Mutating a minibinder against LsrR

This site on the Bradyrhizobium transcriptional regulator LsrR mixes leucine, methionine, proline and aromatic side chains with glutamates. A binder must cover the nonpolar surface without crowding it or stranding a charge. The structures and binding changes described here come from computer prediction, with no laboratory measurement.

Target sequence: MSDQVSLRIAWLYYMENLTQAEIGERLGLTRARVNRMLSEARNSGIVSIRLNSEFASCTELEHQLRERCGLDDAVVIPSPENPELVASLIGMAAGAYLSKFLEEKRPRTVGIGWGATLRETIRHVTPAEYPELWVVSMMGGLSRGLELNTFEIAGELARRLHAKCSYLAAPIYASNRRSRDTFMAQEVYAEVLELVGRLDLALLSLGDLSPRSLLVRHGLPPDVAIDDLRAAGAVGDVLGQYLDQSGRQINHGINSRAIALPIEKLAKTPTVMLIAGGTNKAPVIAAALQGRIGKVLVTDEKAAAGALKLIGKRQ

Starting binder: MRRRRRISETTMKNPTRDEIAIAVAEARALRFRLGLGPNTTITITLTRDDDGDTTLRVEIVEDE

Modelled complex:
């Protein structure tokens, strides 16, 4: 009884900003007794308050993601007010998750995608010694040395882990399907393509259609307009391959031009981690979950809630 | 009977929403790095002193 009253008093005081006198009026207690109970809660050094807080919401979203979307695990952080913080905060949680995964599972091969959220993830990986680990880029890159380039991200992870590193040293897109196929058949790529075909772990971010997307700004071929991808039903991409709201590749030639691990091959990868957040990513996260792309999701509260809402509308 | 021990603690005064989000992300990262299992609780405590100042405490507590 007193524990329940103490929790109600602490909730009213800290979360609803009532004065001790107001709490006394509401609960039929003297102000002096309210003060003593608050003092005792503070002095105990351990006051566990179950609040309807942003953290409680995150835990419920993690549960729904696991139960409704078939994920092995889900990590949901509170959404920051400043959207510029999303990538760094998700990266912090994902980097720790990845560091523990590497220690426990000791994968032999790790594939890396692209994007700001993956760069932030790598920055938070605990330095370690994995000399037999092979880090490989799963897609081609930009010809310019932008910080979000997949080669740079893969190299940084390999350096932090003292691992081996291989690049699919190619552009993101070929001129057409035939050119892409000829490129992928080159003998010089045989080793990296074998590694990409036998990943133990894949780290993916998800691209949206916004003007902030690196792929939209700098990576699309000159003959491909973003509005054409939208008209074909695109909601975002995985490894430069554009998906509709159901998680299926859109009917557009850009996907056959992508120099990347085909999305279909991700089904053979034991663990695929999706690391993406922000409200703008909710459609592509929903699409990826509908398409069963990924077993682990690290995201923020608003993106998770938005994705679950979109999945519920389609059912 | 089980003992509870505090593994980690982060505190801040008058936190913004961004600072709360940062603190929670840090607590989750620490939980993974320490290998903490389901007998571990992340406890979020808000306290307000008589001057109206708010302190956020994020703790990781383990049942032994």
């Amino acid at each position: 009884m007193s524990d329940q009253v103490s929790l109600r008093i602490a909730w009213l005081y800290y979360m609803e900003n009532l004065t001790q006198a107001e709490i006394g009026e509401r609960l039929g207690l003297t102000r002096a007794r309210v003060n003593r109970m608050l003092s005792e809660a503070r002095n105990s050094g351990i006051v566990s308050i179950r609040l309807n807080s942003e953290f409680a919401s995150c835990t419920e979203l993690e549960h729904q993601l696991r139960e409704r979307c078939g994920l092995d695990d889900a990590v949901v952080i509170p959404s920051p007010e400043n959207p510029e913080l999303v990538a760094s905060l998700i990266g912090m949680a994902a980097g720790a998750y990845l560091s523990k995964f590497l220690e426990e599972k000791r994968p032999r091969t790790v594939g890396i995608g692209w994007g700001a959220t993956l760069r932030e993830t790598i920055r938070h990986v605990t330095p370690a010694e994995y000399p037999e680990l092979w880090v490989v880029s799963m897609m081609g890159g930009l010809s310019r040395g932008l910080e979000l380039n997949t080669f740079e991200i893969a190299g940084e992870l390999a350096r932090r882990l003292h691992a081996k590193c291989s690049y699919l040293a190619a552009p993101i897109y070929a001129s057409n399907r035939r050119s892409r196929d000829t490129f992928m058949a080159q003998e010089v790529y045989a080793e990296v393509l074998e590694l990409v075909g036998r990943l133990d772990l894949a780290l993916l971010s998800l691209g949206d259609l916004s003007p902030r997307s690196l792929l939209v700004r700098h990576g699309l071929p000159p003959d491909v307009a973003i509005d054409d991808l939208r008209a074909a039903g695109a909601v975002g991409d995985v490894l430069g391959q554009y998906l509709d709201q159901s998680g299926r590749q859109i009917n557009h030639g850009i996907n056959s031009r992508a120099i990347a691990l085909p999305i279909e091959k991700l089904a053979k990868t034991p663990t695929v981690m999706l690391i993406a957040g922000g409200t703008n990513k909710a459609p592509v996260i929903a699409a990826a979950l509908q398409g069963r792309i990924g077993k682990v999701l690290v995201t923020d509260e608003k993106a998770a809630a938005g994705a679950l809402k979109l999945i519920g509308k389609r059912q | 009977m089980r003992r509870r021990r505090r593994i980690s603690e982060t505190t801040m005064k008058n936190p913004t929403r961004d600072e709360i989000a940062i603190a929670v992300a840090e607590a989750r990262a620490l939980r993974f790095r320490l290998g903490l299992g389901p007998n571990t609780t992340i406890t979020i405590t808000l306290t307000r002193d008589d001057d109206g100042d708010t302190t956020l405490r994020v703790e990781i507590v383990e049942d032994e």

Mutated positions belong to the 64-residue binder. Each mutant is made from, and compared with, the template, meaning the best design so far.

1. The mutations are A to I at position 25 and R to M at position 48. A25, in the binder's helix, rests on target L89, while loop residue R48 has no stable partner. The result is a predicted loss. No reliable pose emerges, so neither mutation can be singled out.

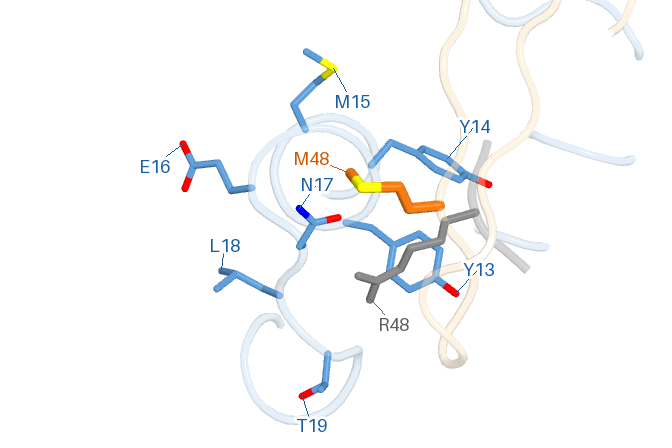
R to M at position 48, overlaid on the template's pose near target Y13 through T19, with the old side chain gray, the new one orange and target residues blue. Only one of the repeated predictions is pictured each time, with dashes for its possible hydrogen bonds; the discussion ignores those that don't recur across predictions.

2. R becomes K at helix positions 28 and 31. R28 pairs with target E62 and packs against target V75; R31 makes no consistent contact. Predicted affinity increases greatly, and this mutant becomes the template. The binder shifts, K28 keeps the salt bridge, and K31 stays free. Lysine may suit the new geometry, but the contacts alone do not explain the gain.

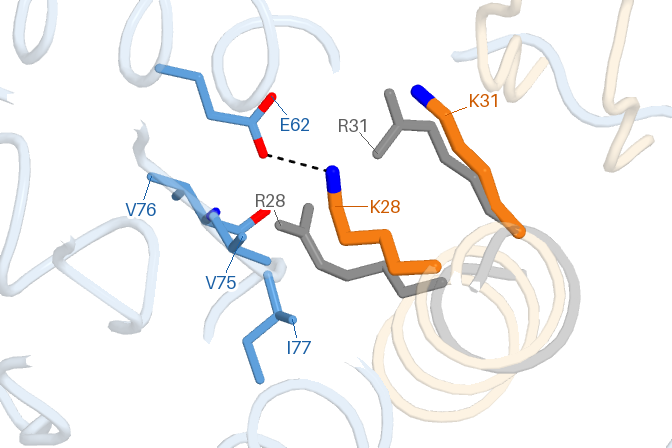
R to K at positions 28 and 31 near target E62, V75, V76 and I77, with the old binder overlaid on the new pose.

3. This mutant combines R to K at position 6, a strand residue without lasting contacts, and A to K at position 25, against target L89. It is a much poorer predicted binder, with no dependable pose. Burying a charge beside leucine is a plausible cause.

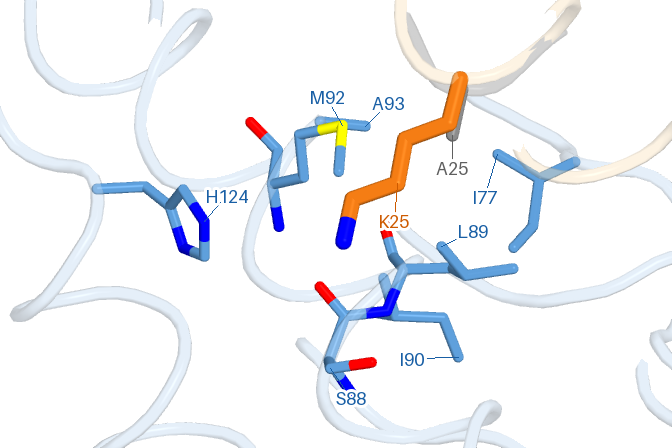
A to K at position 25, overlaid on the template's pose near target I77, L89, M92 and A93.

4. Next come F to L at position 32 and D to G at position 50. F32 lies on target V75, A96 and Y97; D50, in a loop, has no regular partner. The pair gives a predicted gain and is carried forward. In a shifted pose, L32 adds target A93 and binder V24 meets target F55. Leucine may fit more closely, although the flexible glycine could also contribute.

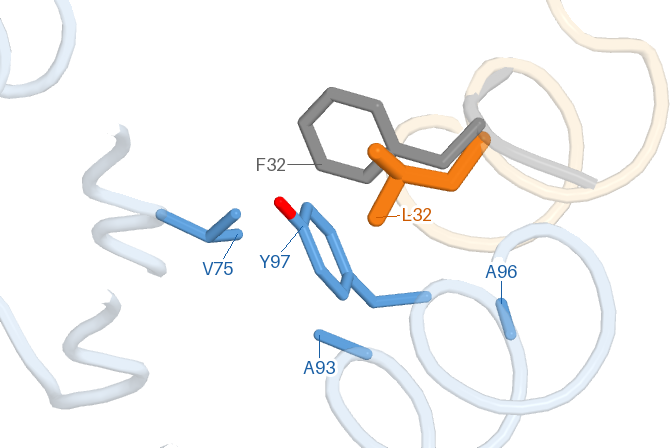
F to L at position 32 beside target V75, A93, A96 and Y97, with the old binder overlaid on the new pose.

5. The mutations are R to E at position 17 and K to Q at position 28. Helix residue R17 now touches target W11 and pairs with target E16. K28 pairs with target E62, hydrogen-bonds to the target V76 backbone and packs nearby. Predicted affinity decreases sharply, and no pose is trustworthy. Losing both positive charges near glutamates is the likely reason.

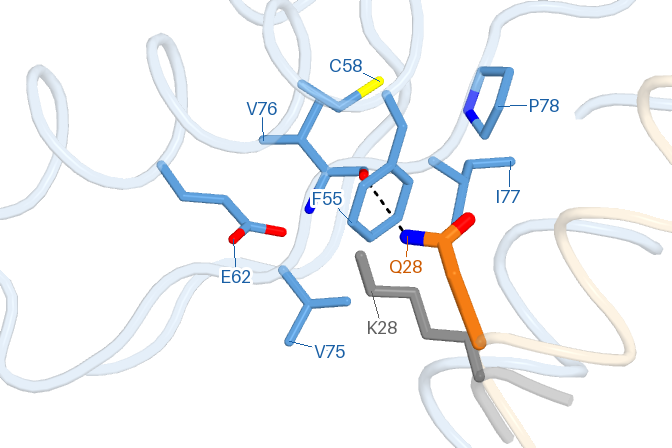
K to Q at position 28 near target F55, E62, V75 and V76.

6. L changes to K at position 32, and T to I at position 45. L32 fills the target's V75, A93, A96 and Y97 patch, while strand residue T45 grazes target S48. A large predicted loss follows. I45 remains peripheral, but K32 leaves target V75 and A93 and approaches target K100. Lost packing and charge repulsion probably both matter.

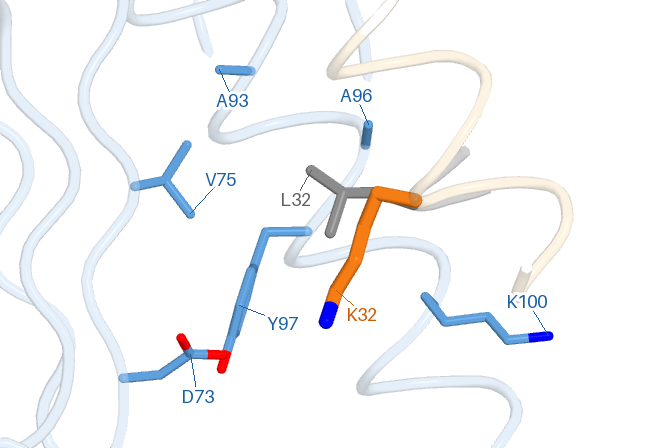
L to K at position 32 beside target V75, A93, A96, Y97 and K100.

7. The single mutation L to V at position 46 alters a strand residue that packs against target M15 and L51. Predicted affinity decreases. The pose moves, V46 only brushes target I49, and binder K28 loses its backbone hydrogen bond. Valine's branched shape may seat the strand poorly.

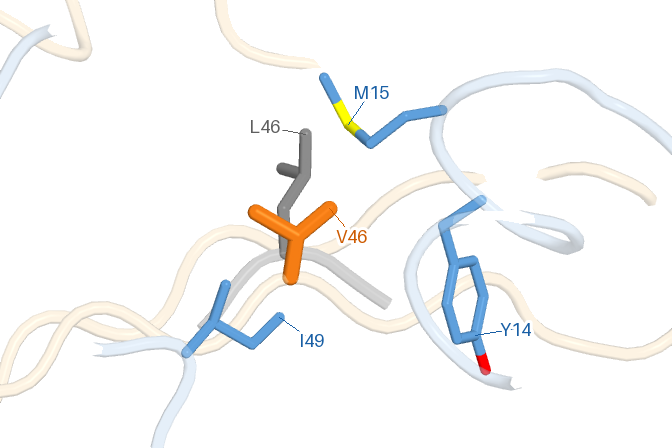
L to V at position 46 near target Y14, M15 and I49, with the old binder overlaid on the new pose.

8. R to V at position 17 accompanies A to I at position 21. R17 contacts target W11 and E16, and helix residue A21 touches target P80. Predicted affinity is essentially unchanged, so the template stays. V17 meets target E81, while I21 adds target F55 and P78. New packing may offset the lost salt bridge.

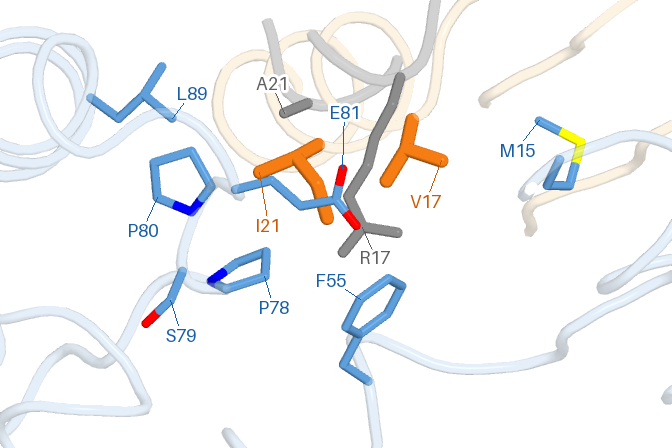
A to I at position 21 and R to V at position 17 near target F55, P78, P80 and E81.

9. Here R becomes L at position 17, and A becomes S at position 25. R17 engages target W11 and E16; A25 now sits against target I77 and L89. The mutant is a poorer predicted binder. L17 scarcely reaches target E81, and S25 retains only target L89. A hydroxyl may suit this nonpolar spot badly, with no new packing to replace arginine's contacts.

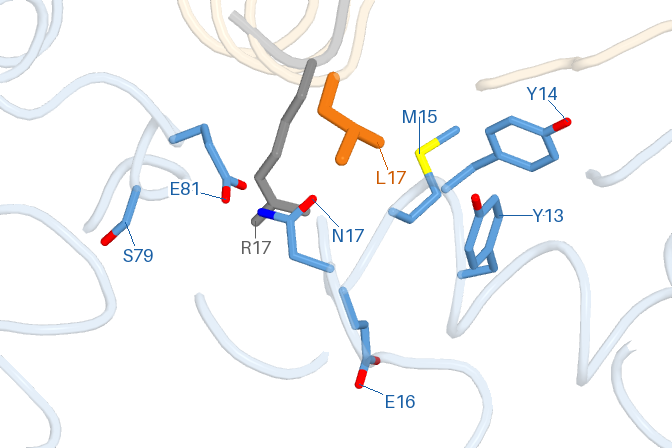
R to L at position 17 near target E16, S79 and E81.

10. I to A at position 22 shortens a helix side chain resting on target L89. This brings a predicted loss. A22 makes only glancing contact with target L89 and M92, suggesting that a methyl group cannot bridge the gap.

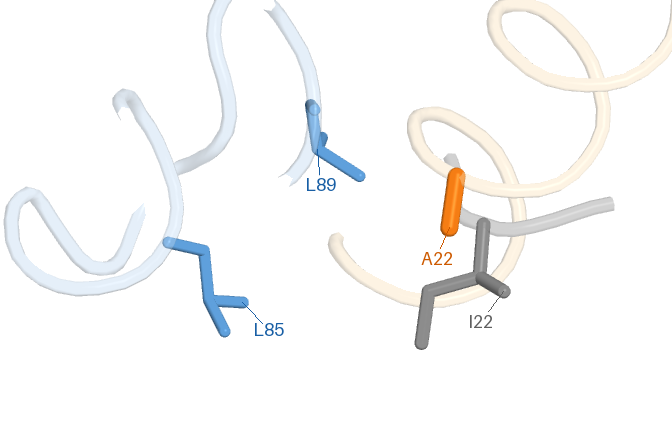
I to A at position 22 beside target L85 and L89.

11. The mutation is L to P at position 46, where leucine touches target M15 and L51. Predicted affinity increases, and the mutant becomes the template. P46 keeps only target L51, so added contact is not the explanation. Since valine gives a predicted loss here, proline's backbone constraint may matter more than its small size.

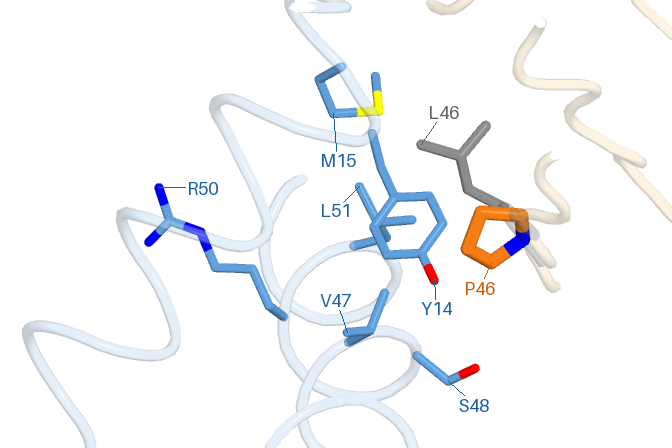
L to P at position 46 near target Y14, M15, V47, S48 and L51.

12. I to M at position 22 is paired with E to I at position 26. These helix residues pack against target L89 and M92, respectively. Predicted affinity decreases steeply. Without a credible pose the cause is uncertain, though both mutations reshape side chains already in contact.

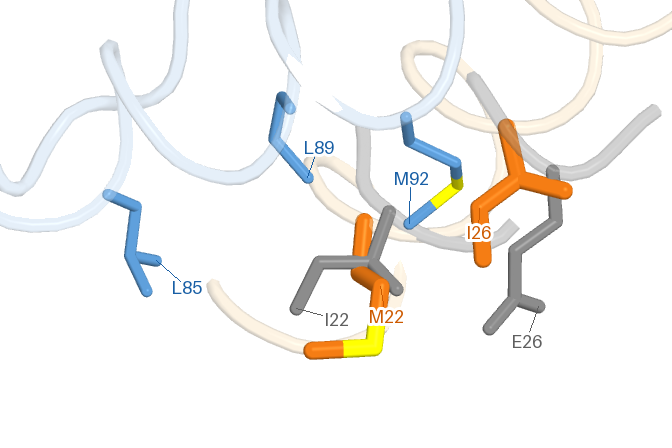
I to M at position 22 and E to I at position 26, overlaid on the template's pose near target L85, L89 and M92.

13. The mutations are R to Y at position 17 and A to M at position 25. In this template R17 pairs with target E54 and touches target E81, while A25 contacts target I77 and L89. The predicted loss is large. Y17 trades the salt bridge for packing on target F55. M25 reaches target M92 and A93, but binder E26, A29 and L32 lose their contacts with that pair. Methionine may prop the helix away.

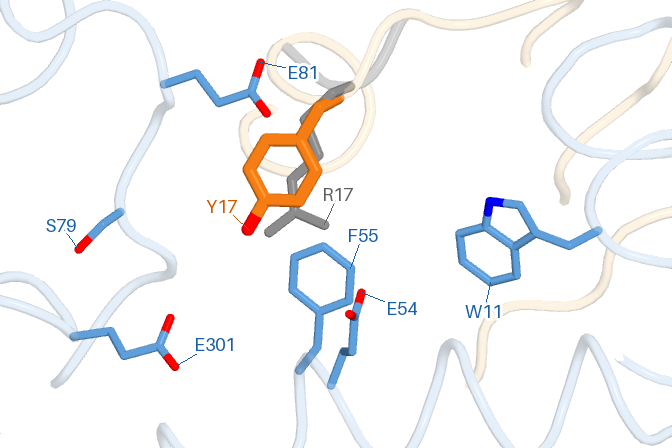
R to Y at position 17 near target E54, F55 and E81.

14. A becomes V at position 25, and R becomes H at position 48. A25 touches target I77 and L89; R48 now packs against target Y13 and Y14 and hydrogen-bonds to the backbone of the former. Predicted affinity holds about level, and the template is retained. V25 adds target P78 and M92, whereas H48 merely skims target R42. The two effects may cancel.

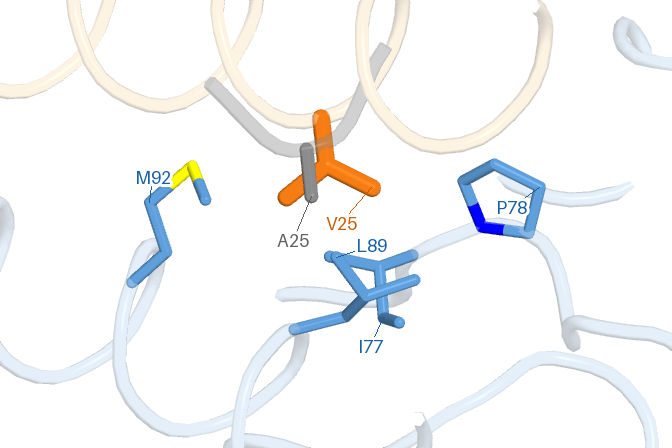
A to V at position 25 among target I77, P78, L89 and M92.

15. R to K at position 17 is combined with A to V at position 25. R17 contacts target E54 and E81, and A25 target I77 and L89. This is a better predicted binder and the new template. K17 keeps only target E81, V25 again adds target P78 and M92, and binder P46 and R48 gain contacts. Valine plausibly fills the space without crowding, though its effect is not isolated.

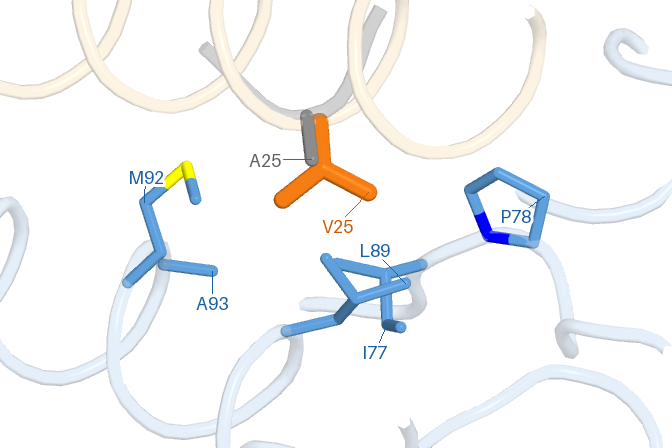
A to V at position 25 beside target I77, P78, L89, M92 and A93.

16. L to K at position 56 changes a strand residue lying against target M15. Predicted affinity decreases markedly. K56 still touches that methionine and hydrogen-bonds to the target Y14 backbone, but binder I44 loses its hold on target S48 and L51. Accommodating the charge may displace the neighboring strand.

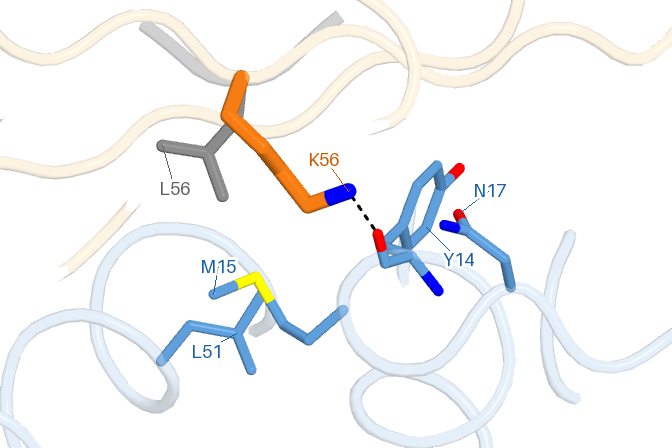
L to K at position 56 near target Y14, M15, N17 and L51.

17. The mutations are I to A at position 20 and L to V at position 56. Helix residue I20 packs against target F55, and L56 against target M15. The outcome is a predicted loss. A20 leaves target F55; V56 keeps its partner, but binder I44 again loses target S48 and L51. Smaller side chains probably support this region less well.

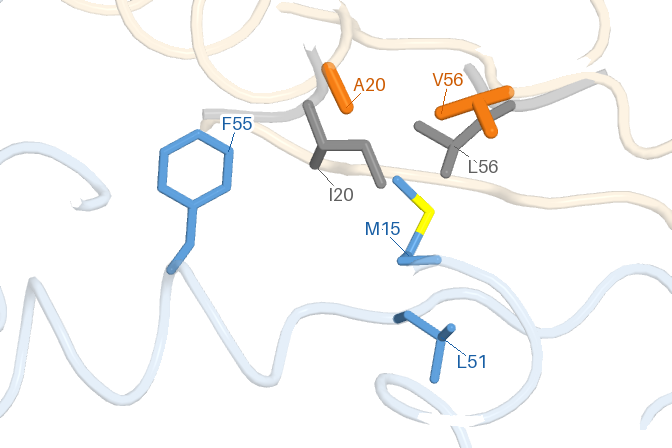
I to A at position 20 and L to V at position 56 near target M15, L51 and F55.

Mutant 15 is the best overall, a far better predicted binder than the start, with a confidently modelled interface. It carries K17, V25, K28, K31, L32, P46 and G50.

Final binder: MRRRRRISETTMKNPTKDEIAIAVVEAKALKLRLGLGPNTTITITPTRDGDGDTTLRVEIVEDE

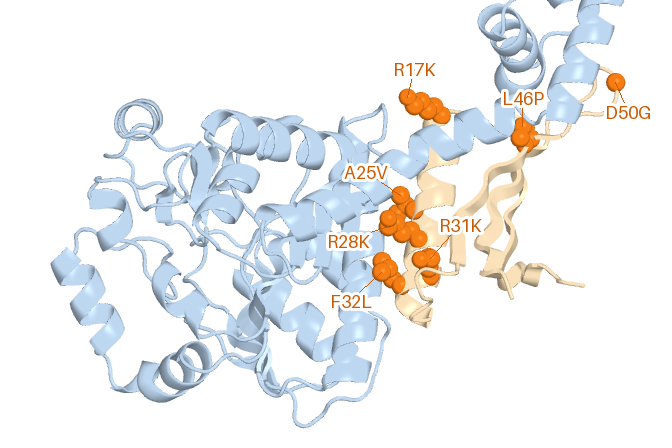
The final complex, with the target pale blue, the binder pale orange and side chains that differ from the start shown as orange spheres.

The predictions favor a binder helix with closely fitted nonpolar side chains: I20 against target F55, I22 against target L89, V25 between target I77 and M92, and L32 on target V75, A93 and A96. They also favor binder K28 paired with target E62. Along the binder's strands and loop, the preferred arrangement places I44 and P46 on target L51, L56 on target M15, and R48 against target Y13 and Y14.

The predictions disfavor alanine at binder position 22, valine at 46 and lysine at 56. More tentatively, because these mutations come in pairs, they argue against lysine at 32, removing both positive charges at 17 and 28, and polar side chains or anything larger than valine at 25.